Target, a DUF1722 domain-containing protein from Bacillaceae: MSTKRIRTLTEKLWARNKYTVMAKGYEHYKNVSTALKNAESNEQLLGVYTLLKDTLKLPYTRKGMRTTLEHMWGYFKKFATSEEKELFIMKRNALDDTEILTDQDIENIRSYLSELLATYYSDYLKKSHFLHPKEKWNEVYDRKQLKVITEVDYL

Starting design, a 93-residue minibinder: DDEEYEDLIALFNPEILTELLEARDWAAAERMLGGNSELAAEIRALAEAGEAGMDPREYRAQYERTERKMQRALARVALRERRQGRRIAVDLA

The site was mostly helical. Its aromatic residues, including Y19, Y75, F79 and Y124, were accompanied by many basic ones, among them K4, K12, K18, K77, K78 and R143. The binder met this surface with helices 1, 2 and 5, the loop after helix 1 and its C-terminal tail. All structures and binding outcomes described here were computed, not measured.

## Variant 1: E3→D + P14→S + Y63→M

In the starting binder, E3 on helix 1 formed a salt bridge with target R143, P14 on helix 2 lay against target Y75, Y124 and L125, and Y63 on helix 5 touched target Y75 and F79. In the prediction, this variant seemed to bind far less strongly than the start, which was retained.

No reliable complex emerged. Losing a rigid proline and an aromatic ring may have loosened the packing around target Y75, but the edits were not separated.

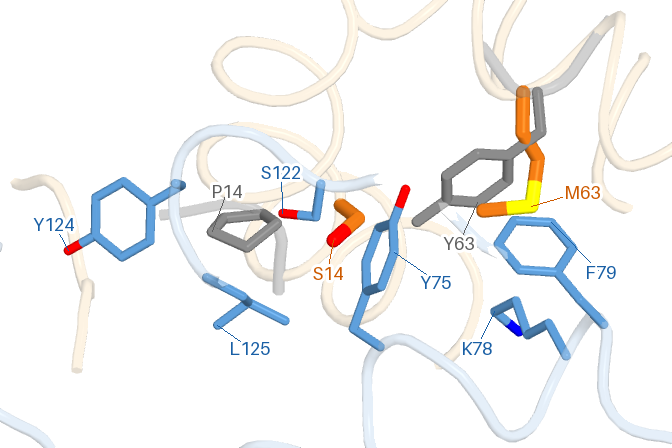
P14→S and Y63→M laid onto the earlier pose near target Y75, F79 and Y124, with old side chains gray, new ones orange and target residues blue. Here and below, any dashes link polar atoms that lie close in one sampled model; the text goes by what most predictions agree on, which may be fewer bonds.

## Variant 2: N13→D

Binder N13, in the loop after helix 1, hydrogen-bonded to target Y19 and rested on Y124. The edit made little difference to predicted binding and was not kept.

Aspartate preserved both contacts and added a salt bridge to target K18, while binder P14 lost touch with target L125. The cost of stripping water from a charge may have offset the new pairing.

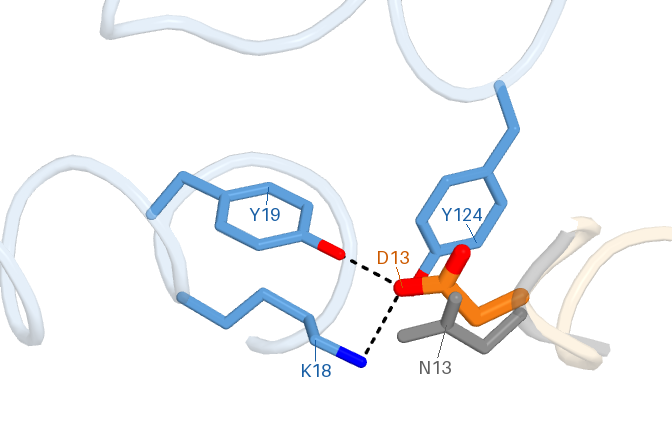
N13→D beside target K18, Y19 and Y124.

## Variant 3: R87→N

R87, in the binder's tail, paired with target E40 and hydrogen-bonded to the backbone of target K37. According to the prediction, this variant bound better than the start, and it became the best design so far.

Asparagine gave up those contacts and settled against target R7. A short, neutral side chain probably let the tail approach this basic residue more easily.

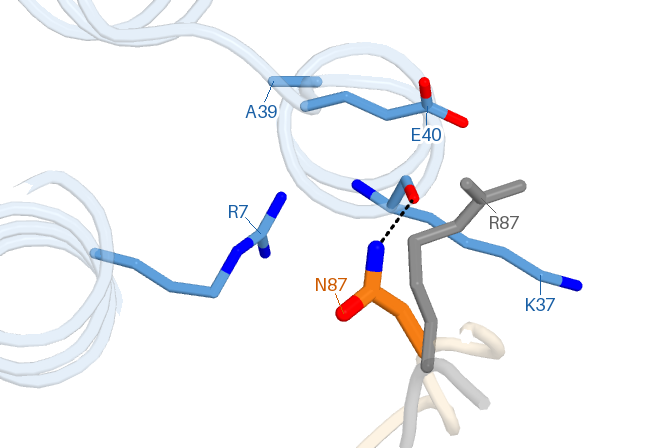
R87→N with target R7, K37, A39 and E40.

## Variant 4: P14→Y + Y59→W

Binder P14 sat against target Y75, Y124 and L125, and Y59 on helix 5 covered target K78 and F79. The computed verdict was much weaker binding, and both edits were dropped.

The variant could not be placed with confidence. Either larger ring could have crowded the interface, and the proline may also have been needed to shape the start of helix 2.

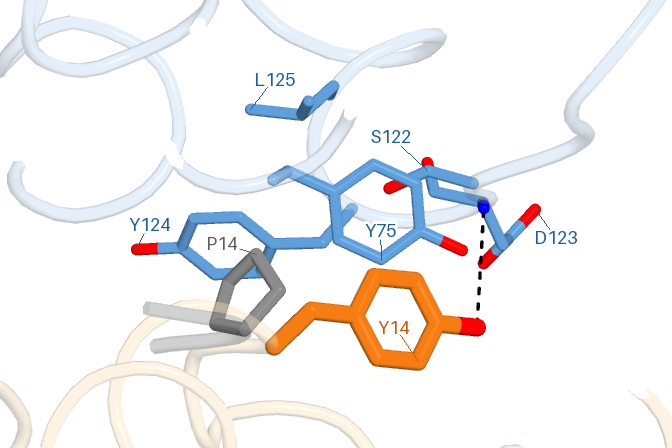
P14→Y near target Y75, Y124 and L125.

## Variant 5: R60→W

R60, on binder helix 5, lay along target F79 and Y120 and hydrogen-bonded to the backbone of T119. As modelled, the variant seemed to bind about as strongly as the best design so far, so arginine stayed.

Tryptophan touched target Y75, F79, Y120 and Y121, and binder Y63 regained contact with target Y75. Broader aromatic packing apparently just compensated for the lost hydrogen bond.

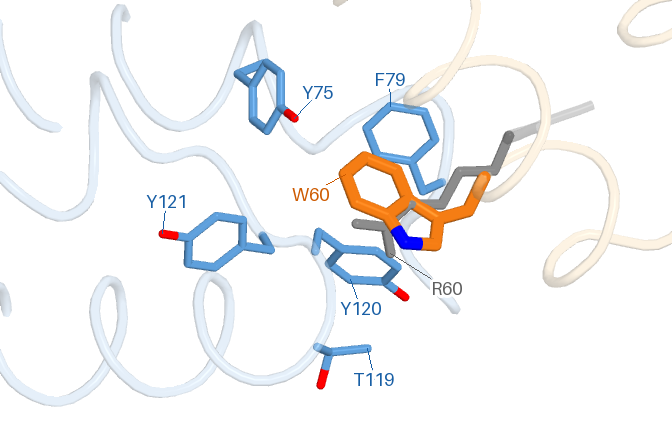
R60→W among target Y75, F79, T119, Y120 and Y121.

## Variant 6: N13→D + A89→I

Binder N13 engaged target Y19 and Y124, whereas A89 in the tail had no consistent partner. Together the edits improved predicted binding, and both were carried forward.

D13 again paired with target K18, and I89 leaned on target E11. Binder E15 and T18 gained hydrogen bonds to target Y19 and the G74 backbone respectively, although binder D91 lost its links to target K18 and Y29. Since N13→D alone had been neutral in an earlier background, the added hydrophobic bulk at position 89 plausibly helped, by itself or in combination.

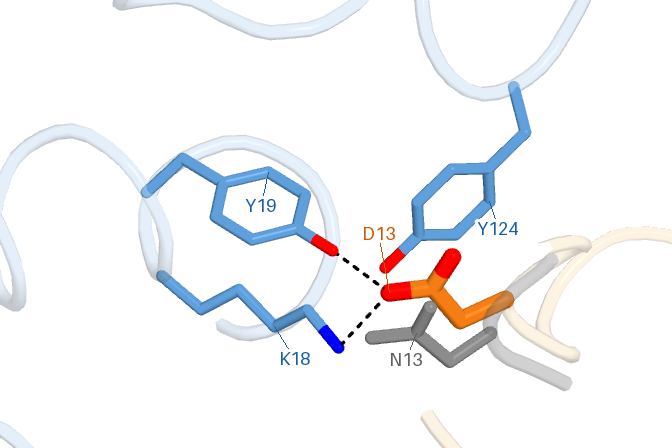
N13→D with target K18, Y19 and Y124.

## Variant 7: E67→D + R82→Y

On binder helix 5, E67 only grazed target Y75, while R82 formed a salt bridge with target E11. The prediction had this variant binding far worse than the best design so far, and it was set aside.

There was no dependable pose to inspect. Tyrosine could not have replaced arginine's charge, which offered one explanation, but aspartate, a poorer helix former than glutamate, may also have contributed.

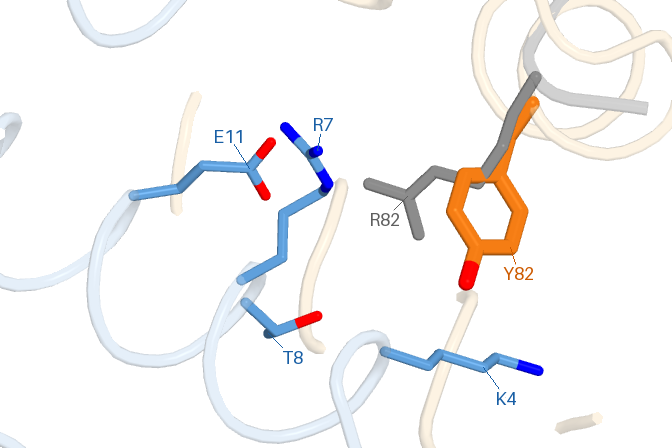
R82→Y laid onto the earlier pose near target K4, R7, T8 and E11.

## Variant 8: E22→D

E22, on binder helix 2, was paired with target K77. The computed verdict was improved binding, and the edit was kept.

Aspartate bridged to both K77 and K78 of the target, suggesting that the shorter side chain positioned its charge better. Binder T18 and L21 also gained packing against those lysines, and binder D7 formed a salt bridge with target R143.

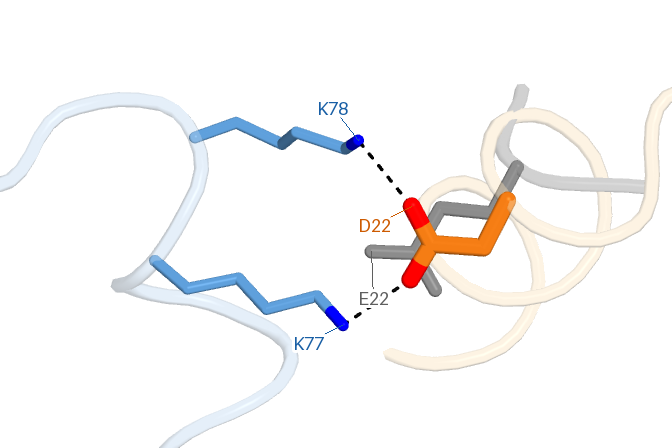
E22→D beside target K77 and K78.

## Variant 9: A10→E + E15→R

Binder A10, on helix 1, scarcely reached target Y124. E15, on helix 2, hydrogen-bonded to target Y19 and H71 and lay against H71 and G74. In the model, this variant appeared to bind more strongly than the best design so far, which it replaced.

E10 formed a salt bridge with target K12. R15 stretched over target H71, G74 and Y75, bonding to the H71 backbone, and binder D13 gained a hydrogen bond to target Y75. Either the new charge pair or the rearrangement around that tyrosine could have been responsible.

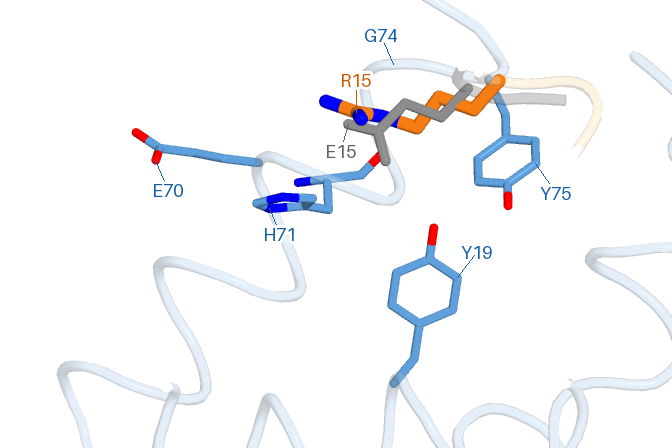
E15→R with target Y19, H71, G74 and Y75.

## Variant 10: L11→F + R82→E

L11, on binder helix 1, rested against target E11 and K12, and binder R82 paired with that same glutamate. The edits made predicted binding far worse, and neither was retained.

Phenylalanine kept leucine's partners, but E82 lost the salt bridge and merely brushed target K4. Binder D7 also slipped off target T8. Reversing a charge near target E11 was the likelier cause, consistent with variant 7, although R82 was never edited alone.

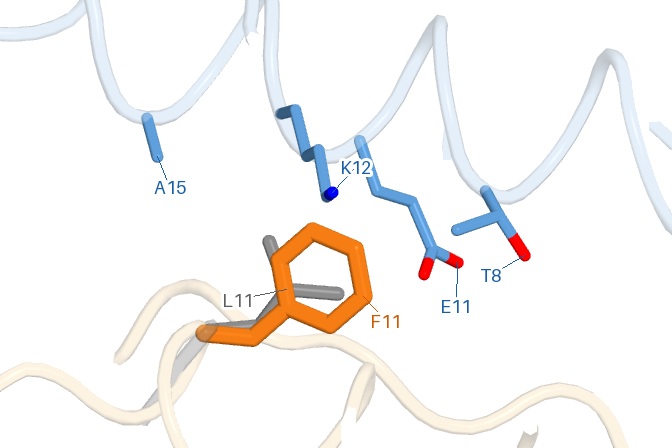
L11→F near target T8, E11, K12 and A15.

## Variant 11: F12→H

Binder F12, in the loop after helix 1, made only glancing contact with target Y124. According to the prediction, the variant bound better than the best design so far, and histidine was carried forward.

H12 was just as peripheral, so its own contacts did not explain the gain. The effect may have been indirect, since L92 in the binder's tail now lay against target Y19 and H71.

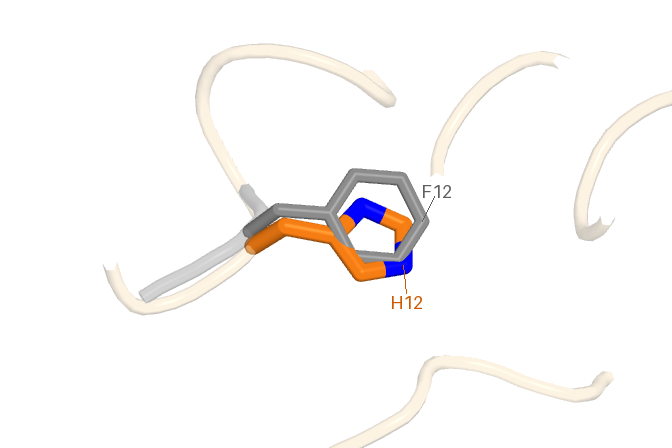
F12→H, with no target residue near enough to be drawn.

## Variant 12: R15→G

Binder R15 covered target H71, G74 and Y75 and hydrogen-bonded to the H71 backbone. The computed verdict was essentially steady binding, and the best design so far remained unchanged.

Glycine kept only a faint contact with target Y75. Binder D13 and T18 gained packing on target K18 and G74 respectively, while binder D7 lost its bridge to target R143. Arginine's contacts thus seemed to bring little net benefit.

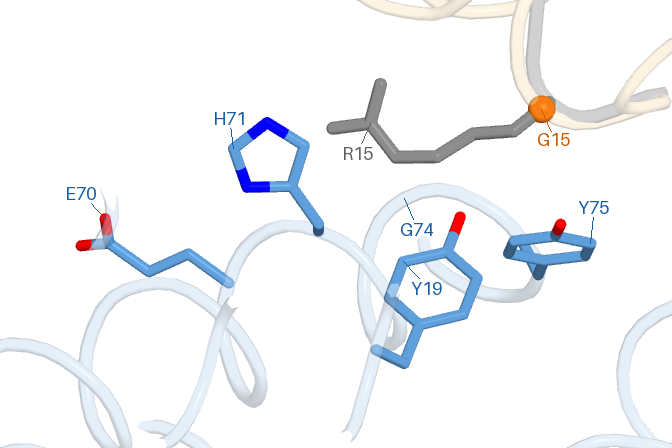
R15→G near target Y19, H71, G74 and Y75.

## Variant 13: E3→D

Binder E3 lay against target R143 and formed a salt bridge with it. The modelled variant seemed to bind about as strongly as the best design so far and was not adopted.

Aspartate made the same contacts, so either acid apparently sufficed. This pointed toward the other edits as the trouble in variant 1, though the background had since changed.

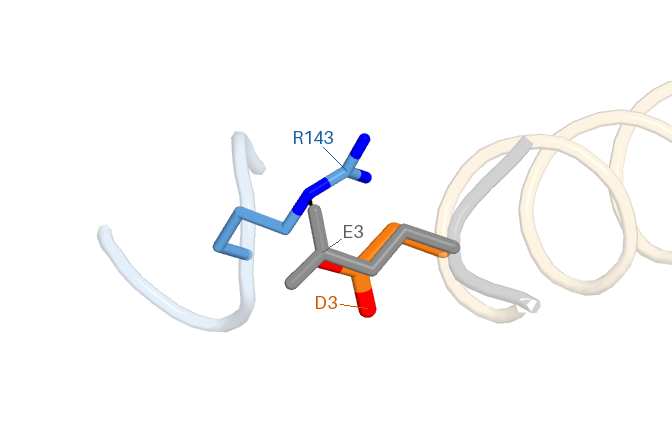
E3→D beside target R143.

## Variant 14: R15→G + Y63→F + L92→F

Binder R15 still lay across target H71, G74 and Y75, binder Y63 touched target F79, and binder L92 met target Y19 and H71. The combination improved predicted binding, and all three edits were kept.

F63 reached target K78 as well as F79, and F92 added target Y29 to leucine's partners, while G15 hardly touched the target. Because R15→G alone had been neutral, the gain probably involved one or both phenylalanines, whose flat, nonpolar rings suited these aromatic surroundings.

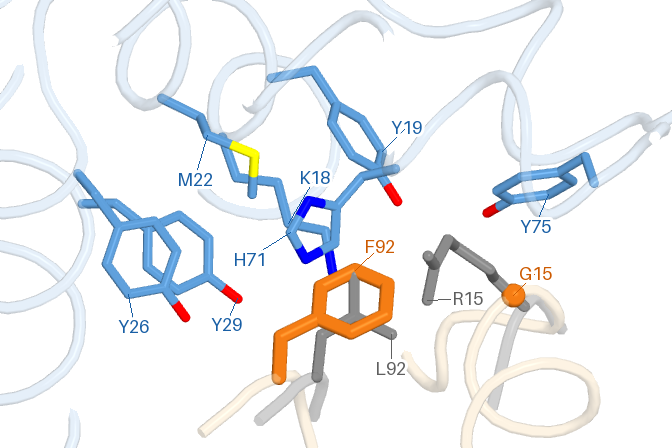
L92→F and R15→G with target Y19, M22, Y26, Y29, H71 and Y75.

## Variant 15: D22→L + R60→D

Binder D22 bridged target K77 and K78, and binder R60 engaged target F79, Y120 and the T119 backbone. The variant was predicted to bind worse than the best design so far and was discarded.

Leucine lost both salt bridges, and D60 retained only target F79. Binder T18 and Y59 also lost contact with target K77 and F79 respectively. Removing the charge beside the lysines and shortening the reach toward the aromatic rings could each have contributed.

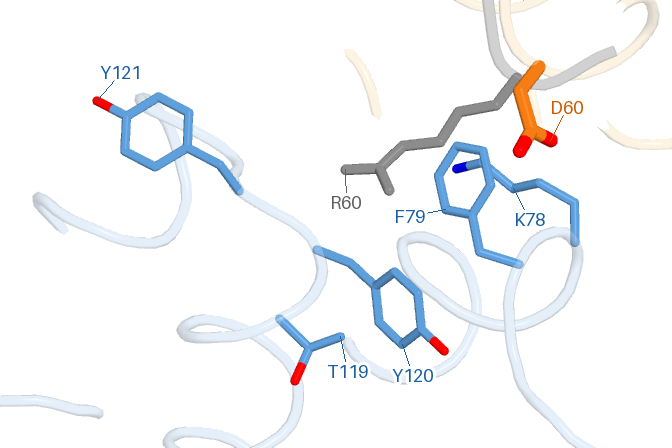
R60→D near target K78, F79, T119 and Y120.

## The resulting design

Variant 14 was the best overall: DDEEYEDLIELHDPGILTELLDARDWAAAERMLGGNSELAAEIRALAEAGEAGMDPREYRAQFERTERKMQRALARVALRERRQGRNIIVDFA

Relative to the start, it carried A10→E + F12→H + N13→D + E15→G + E22→D + Y63→F + R87→N + A89→I + L92→F. It was predicted to bind far better, with a confidently modelled interface.

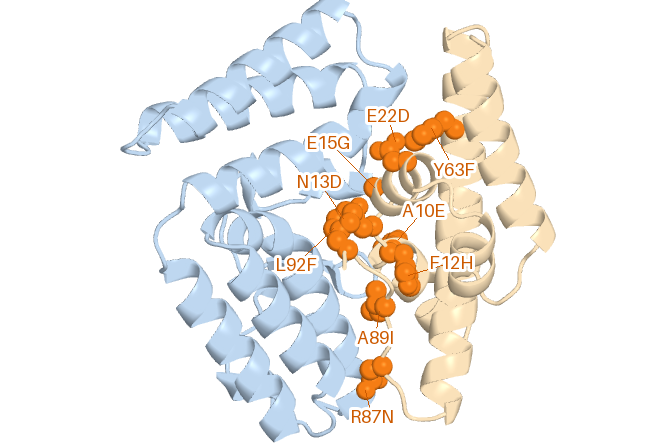
The whole final complex, with the target pale blue, the binder pale orange and side chains that differ from the start shown as orange spheres.

The predictions favored a binder that set acids against the target's basic residues: binder positions 3, 4 and 7 against target R143, K4 and K12, binder D13 against target K18, and binder D22 against target K77 and K78. Aspartate outperformed glutamate at 22, whereas either served at 3. Binder R82 supplied the opposite pairing, with target E11.

They also favored close packing on the target's aromatic rings. Binder P14 met target Y75 and Y124, binder Y59 and F63 met target F79, and binder F92 met target Y19, Y29 and H71. Binder position 60 accepted a large side chain, arginine or tryptophan, while position 15 did as well with glycine as with arginine. The preferred tail had neutral N87 and hydrophobic I89, and histidine was favored at 12 for reasons that remained unclear.

The predictions disfavored variants that replaced binder P14, removed the positive charge at 82, or combined a nonpolar residue at 22 with a short acid at 60. Each of these cautions rested on edits made in combination.